# Designing an antibody Fv against an Hpt domain-containing protein

A helical lysine stands out on this face of the target, an Hpt domain-containing protein: the starting antibody Fv both pairs with its charged tip and rests against its long side chain. All structures and binding effects here are computed rather than measured, and may be mistaken.

Target: MKKMTIRIPSEMADIAPAYLEKRKRDLEGLKDALNRKDFEFISKLAHKTKGTAGGYGFTEMGNLAKALELAAKSGNYAETDEAFGHFHCHVESVEIEAQRFMSGTPRKV

Starting Fv: VH: QVQLVQSGAEVKKPGASVKVSCKASGYNFLKSNTHWVRQAPGQRLEWMGDILTLDGDTGYNQKFKGRVTITRDTSASTAYMELSSLRSEDTAVYYCARFVWNIFRSWGQGTLVTVSS VL: DIVMTQSPLSLPVTPGEPASISCRSRQSLSDSSSNNYLAWYLQKPGQSPQLLIYKASNRESGVPDRFSGSGSGTDFTLKISRVEAEDVGVYYCFQSAHGPITFGGGTKLEIK

Numbering is sequential along each chain, not by an antibody scheme. Binder residues carry VH or VL, and all others are the target's.

Initially, CDR-H2 surrounds that lysine, K22, and reaches R23, K48 and Y56. CDR-H1 meets E11 and M12, while CDR-H3 lies around D14 and P17.

## 1. VH D50S

Swapping in VH D50S is predicted to leave the Fv a far weaker binder. In CDR-H2, the aspartate forms a salt bridge with K22. Serine is shorter and neutral, and the variant cannot be placed reliably on the target, which suggests that this charge pair anchors the loop. The starting design stays.

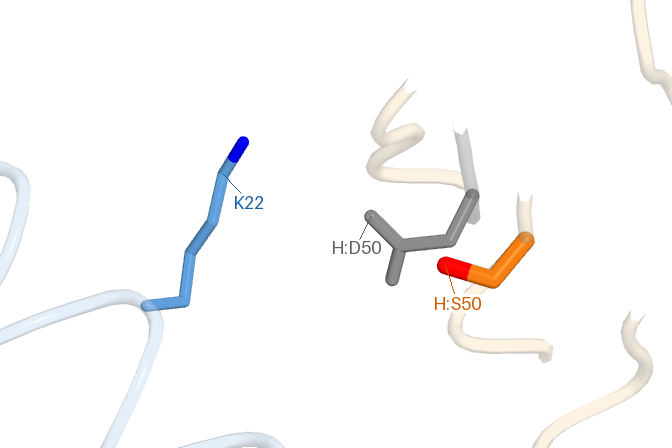
VH D50S beside target K22, with the old side chain gray, the new one orange and the target blue. In every panel, a dashed line is a polar contact in that particular model; only those that persist from model to model count as bonds in the text.

## 2. VH D55Q and VH V100N

Predicted binding after VH D55Q and VH V100N: sharply reduced. The CDR-H2 aspartate lies against T52 and the CDR-H3 valine against D14, but no dependable complex emerges once they are replaced. Either the lost charge or the added polarity at the valine's position could be responsible. Neither edit is kept.

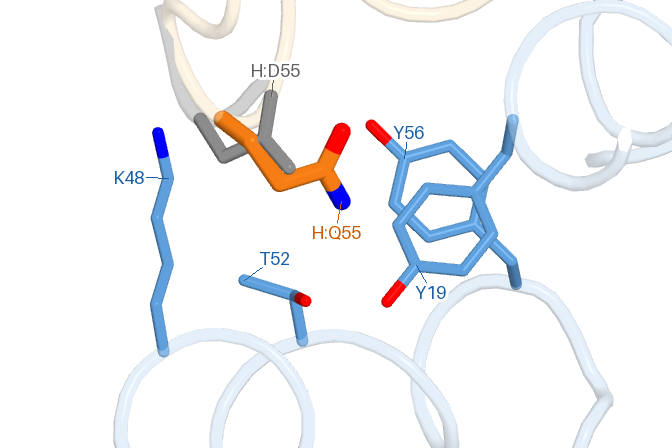
VH D55Q, laid onto the earlier design's pose, with target Y19, K48, T52 and Y56.

## 3. VH S32Y

The verdict on the VH S32Y variant: it is expected to bind far worse. This CDR-H1 serine only grazes I15, and with tyrosine the Fv finds no convincing orientation. There may be too little room for an aromatic ring, so the serine stays.

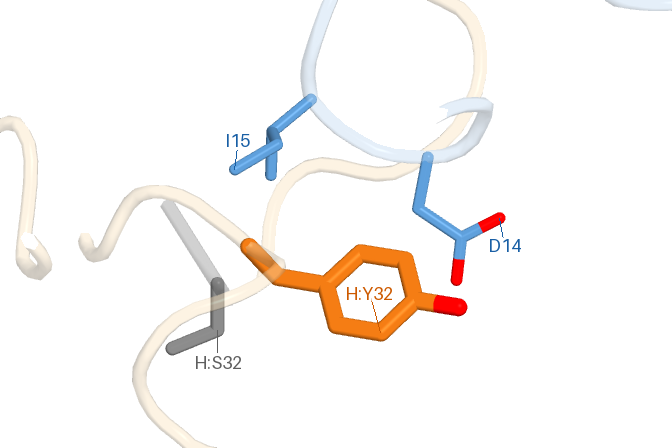
VH S32Y, laid onto the earlier design's pose, with target D14 and I15.

## 4. VH K31Y and VH D57Q

Introducing VH K31Y and VH D57Q makes the Fv a much weaker binder in the prediction. The CDR-H1 lysine pairs with E11 and touches M12, while the CDR-H2 aspartate rests on K22 and pairs with R23 and K48. Both replacements are neutral, and the variant's placement is uncertain. Lost charge pairing is a plausible cause, though the edits cannot be judged separately. Both are dropped.

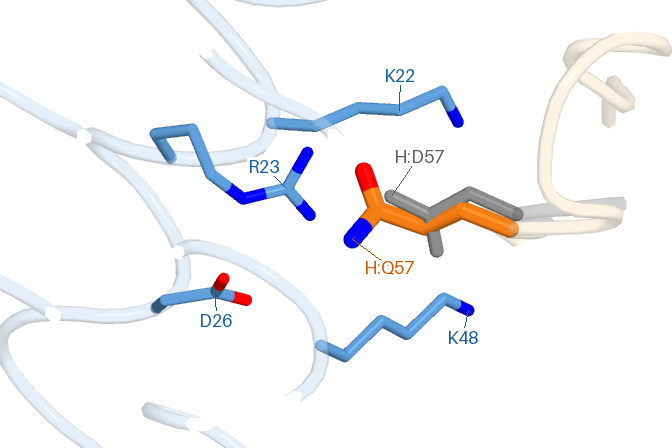
VH D57Q, laid onto the earlier design's pose, with target K22, R23, D26 and K48.

## 5. VH D57S and VL S33T

Computed binding after VH D57S and VL S33T: greatly reduced, with no trustworthy bound arrangement. The CDR-L1 serine has no lasting target contact at this stage, whereas the aspartate bridges to R23 and K48. Suspicion therefore falls on losing the acid, although that edit is not isolated. The starting design remains the best design so far.

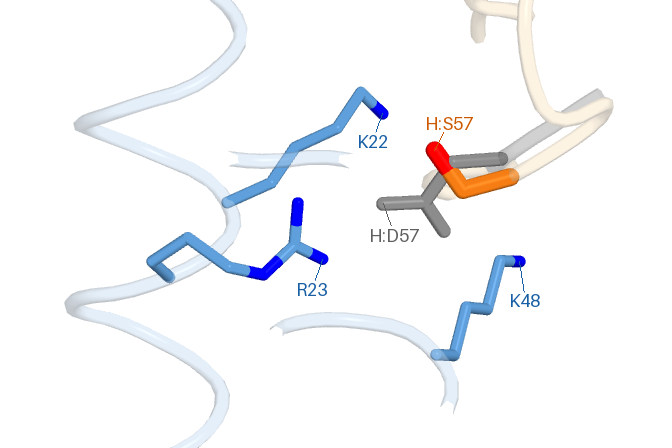
VH D57S, laid onto the earlier design's pose, with target K22, R23 and K48.

## 6. VH D57E and VL S32M

For the variant with VH D57E and VL S32M, the prediction is better binding. Glutamate retains the K22 contact and the R23 salt bridge but gives up the bridge to K48. In CDR-L1, a serine that only brushes K3 becomes a methionine lying against M1.

Elsewhere, VH K31 gains packing against E11, and VH W101 gains a hydrogen bond to the A13 backbone. Keeping the charge while adding nonpolar contact may explain the gain, but neither edit can claim it alone. Both are carried forward.

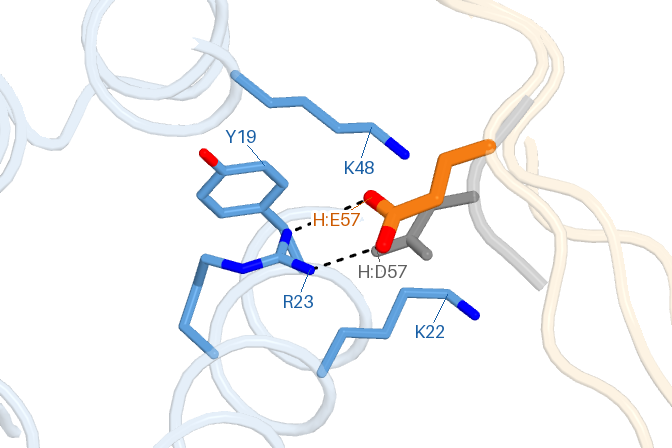
VH D57E with target Y19, K22, R23 and K48.

## 7. VL Y37R

Swapping in VL Y37R is expected to make the Fv a stronger binder. The CDR-L1 tyrosine makes no consistent contact with the target, while arginine forms a salt bridge with E21. A long, positive side chain appears well suited to reaching this acid, and the edit joins the best design so far.

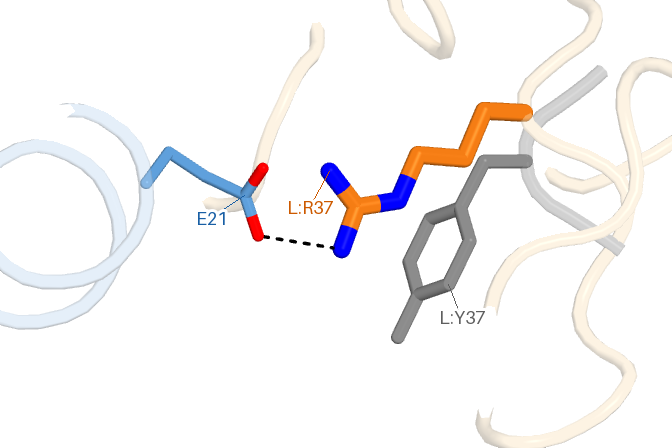
VL Y37R with target E21.

## 8. VH F99E

Modelled binding after VH F99E: essentially unchanged. The CDR-H3 phenylalanine skims D14, and glutamate does little more with D14 and A18.

Nearby, VH W101 gains a backbone hydrogen bond with D14, VH N102 meets P17, and I15 passes from VH L52 to VH L54. VH R98 loses its salt bridge to D14, and VH N33 leaves A18. These changes may roughly cancel, and the edit is not kept.

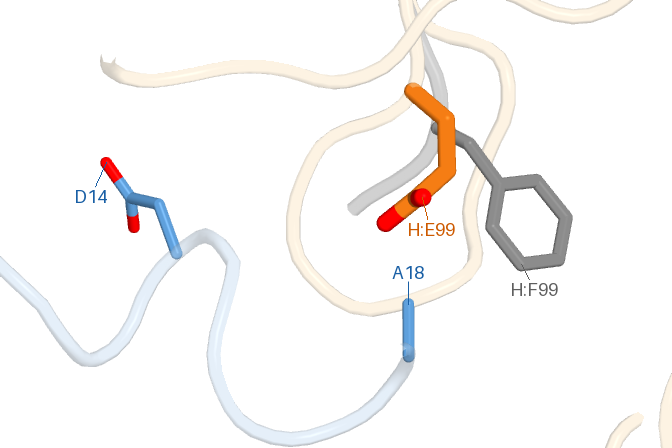
VH F99E with target D14 and A18.

## 9. VH L52T and VL H98Y

The verdict on VH L52T with VL H98Y: predicted binding is far worse. The CDR-H2 leucine nestles against I15, Y19 and K22. Threonine keeps I15 and hydrogen-bonds to K22 but no longer covers Y19. In CDR-L3, tyrosine loses the histidine's faint contact with R25.

The Fv also shifts on the target, and VH L54 trades Y56 for I15. A small polar residue may be a poor substitute for leucine's hydrophobic bulk, though the VL edit could contribute. Both are dropped.

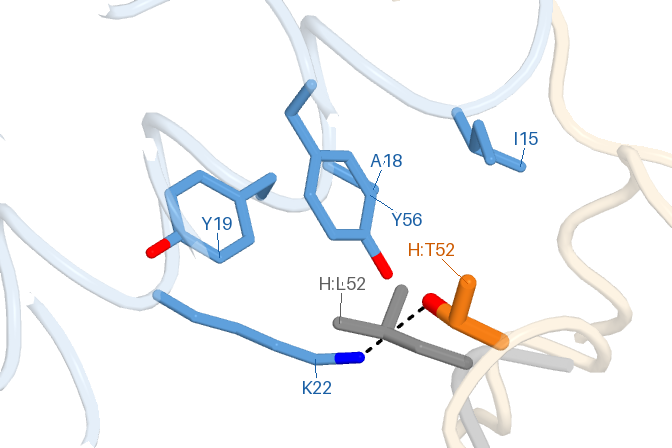
VH L52T with target I15, A18, Y19, K22 and Y56.

## 10. VL L38F

Introducing VL L38F is predicted to leave the Fv about as good a binder. Neither leucine nor phenylalanine engages the target steadily from this CDR-L1 position, which fits the neutral result. The leucine stays.

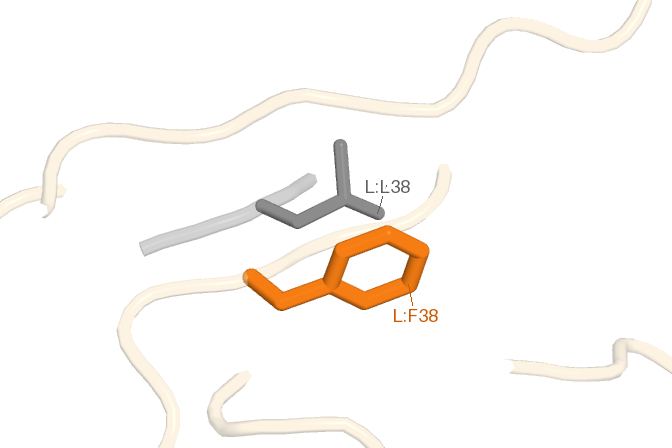
VL L38F, with no target residue close enough to be drawn.

## 11. VH N102F

Predicted binding after VH N102F: improved. The CDR-H3 asparagine hardly reaches E21, whereas phenylalanine lies against both P17 and E21. Its ring probably benefits from covering the proline and the nonpolar stem of the glutamate. The edit is carried forward.

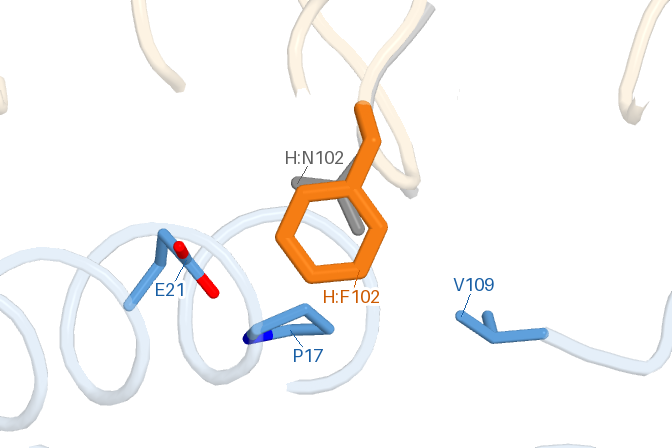
VH N102F with target P17, E21 and V109.

## 12. VH D55I and VH V100N

For the variant with VH D55I and VH V100N, the expectation is worse binding. In the best design so far, VH D55 touches T52 and Y56 and hydrogen-bonds to the latter. Isoleucine keeps the packing and adds Y19, but cannot make that bond. Asparagine sits against D14 much as valine does.

VH R98 loses its bridge to D14 and VH N33 leaves A18, but both also happen in variant 8 without a net penalty. The missing hydrogen bond is thus a reasonable suspect, although VH V100N is never tested alone. Neither edit is kept.

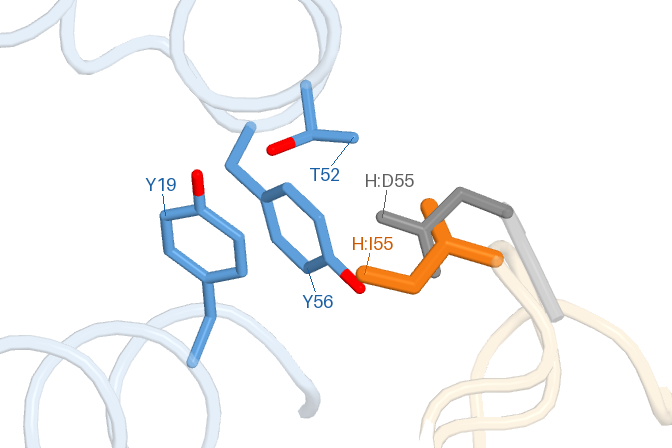
VH D55I with target Y19, T52 and Y56.

## 13. VL A97K

Swapping in VL A97K is computed to leave the Fv a weaker binder. The CDR-L3 alanine lightly touches E21 and R25, while lysine settles on neither, although VL M32 gains contact with E95. A long positive side chain may be unwelcome near R25, but the contacts do not establish this. The edit is dropped.

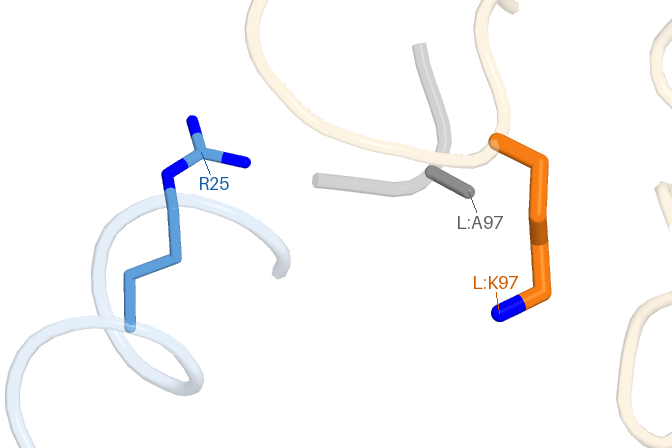
VL A97K with target R25.

## 14. VH L54Y and VL A97T

Modelled binding after VH L54Y and VL A97T: improved. In CDR-H2, leucine rests on Y56 alone, while tyrosine spreads across M12, G55 and Y56. Glycine's lack of a side chain plausibly leaves room for a flat ring.

In CDR-L3, alanine's glancing contacts give way to a backbone hydrogen bond between VL T97 and R25. Either change could help, and both enter the best design so far.

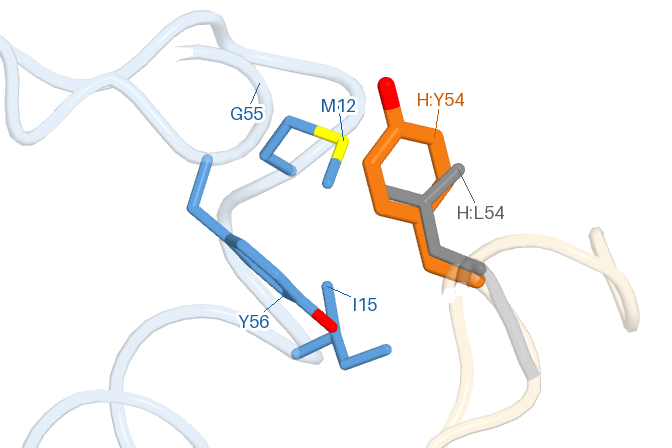
VH L54Y with target M12, I15, G55 and Y56.

## 15. VH K31Q and VL G99L

The verdict on VH K31Q with VL G99L: the variant is predicted to bind worse. Glutamine touches E11 and M12 just as lysine does, and the CDR-L3 leucine presses against R25 where glycine only grazes it. These contacts do not explain the decline. Losing positive charge near E11 or glycine's backbone freedom might, and both edits are dropped.

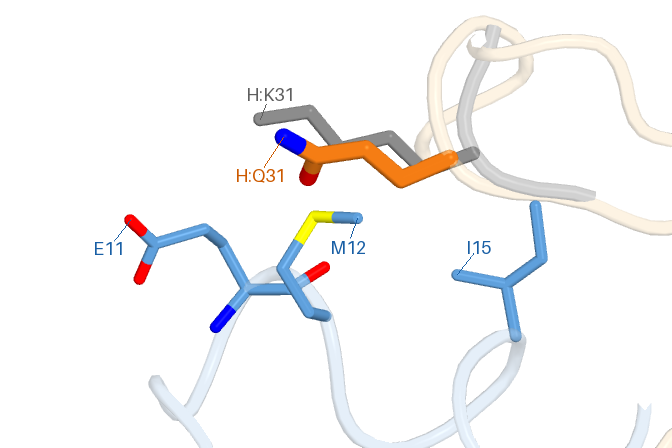
VH K31Q with target E11, M12 and I15.

## 16. VH Y54V

Introducing VH Y54V is expected to make the Fv a far weaker binder. Valine gives up M12 and G55 and scarcely reaches Y56. Neighbouring VH D55 loses its T52 contact and its hydrogen bond to Y56, VH K31 stops packing against E11, and VL R37 comes near the like-charged K24.

This single edit suggests that the ring both covers the patch and steadies the contacts around it. The tyrosine stays.

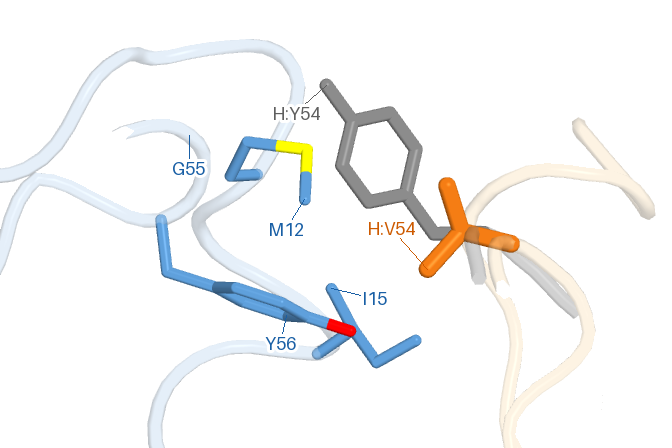
VH Y54V with target M12, I15, G55 and Y56.

## 17. VH E57A

Computed binding after VH E57A: greatly reduced. Alanine retains neither the packing against K22 nor the salt bridge with R23. VH N33 also leaves A18, and VL T97 loses its hydrogen bond to R25. Relief of the like-charge approach between VL R37 and R25 evidently does not compensate. Together with variants 4 and 5, this points to a need for an acid here, and the glutamate stays.

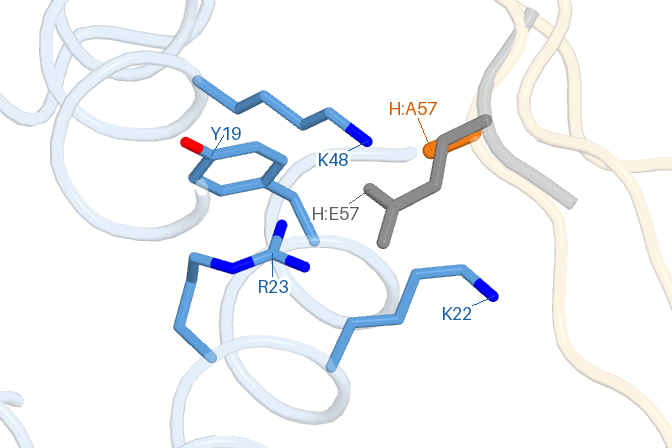
VH E57A with target Y19, K22, R23 and K48.

## The resulting design

The overall best is variant 14, which carries VH L54Y, VH D57E, VH N102F, VL S32M, VL Y37R and VL A97T. It is predicted to bind far better than the starting Fv, and its interface is modelled with confidence.

Final Fv: VH: QVQLVQSGAEVKKPGASVKVSCKASGYNFLKSNTHWVRQAPGQRLEWMGDILTYDGETGYNQKFKGRVTITRDTSASTAYMELSSLRSEDTAVYYCARFVWFIFRSWGQGTLVTVSS VL: DIVMTQSPLSLPVTPGEPASISCRSRQSLSDMSSNNRLAWYLQKPGQSPQLLIYKASNRESGVPDRFSGSGSGTDFTLKISRVEAEDVGVYYCFQSTHGPITFGGGTKLEIK

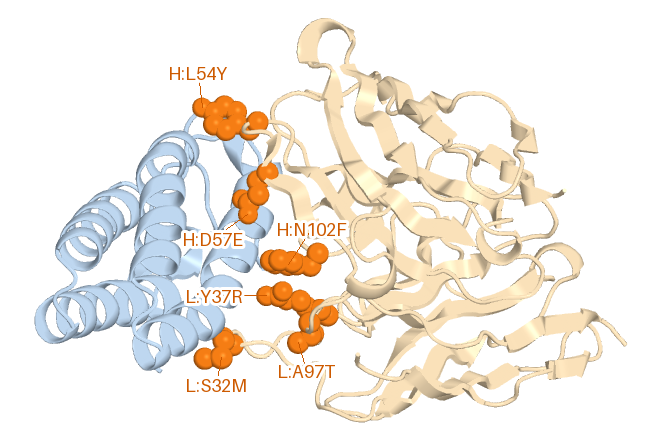
The whole final complex, with the target pale blue, the binder pale orange and the side chains that differ from the start as orange spheres.

## What this target wants from a binder

The predictions favor an interface carried by CDR-H2, with acids at VH 50 and VH 57 facing K22 and R23. They also favor an aromatic ring at VH 54 across M12, G55 and Y56. Leucine at VH 52 and a hydrogen-bonding aspartate at VH 55 look worth preserving, though that evidence comes from paired edits.

Around E21, they favor arginine at VL 37 for the charge and phenylalanine at VH 102, which also covers P17. VL M32 and VL T97 accompany predicted gains without being isolated.

The changes to avoid are neutralizing the CDR-H2 acids, shrinking VH 52 or VH 54, crowding VH 32 with a large ring, and placing lysine at VL 97 beside R25.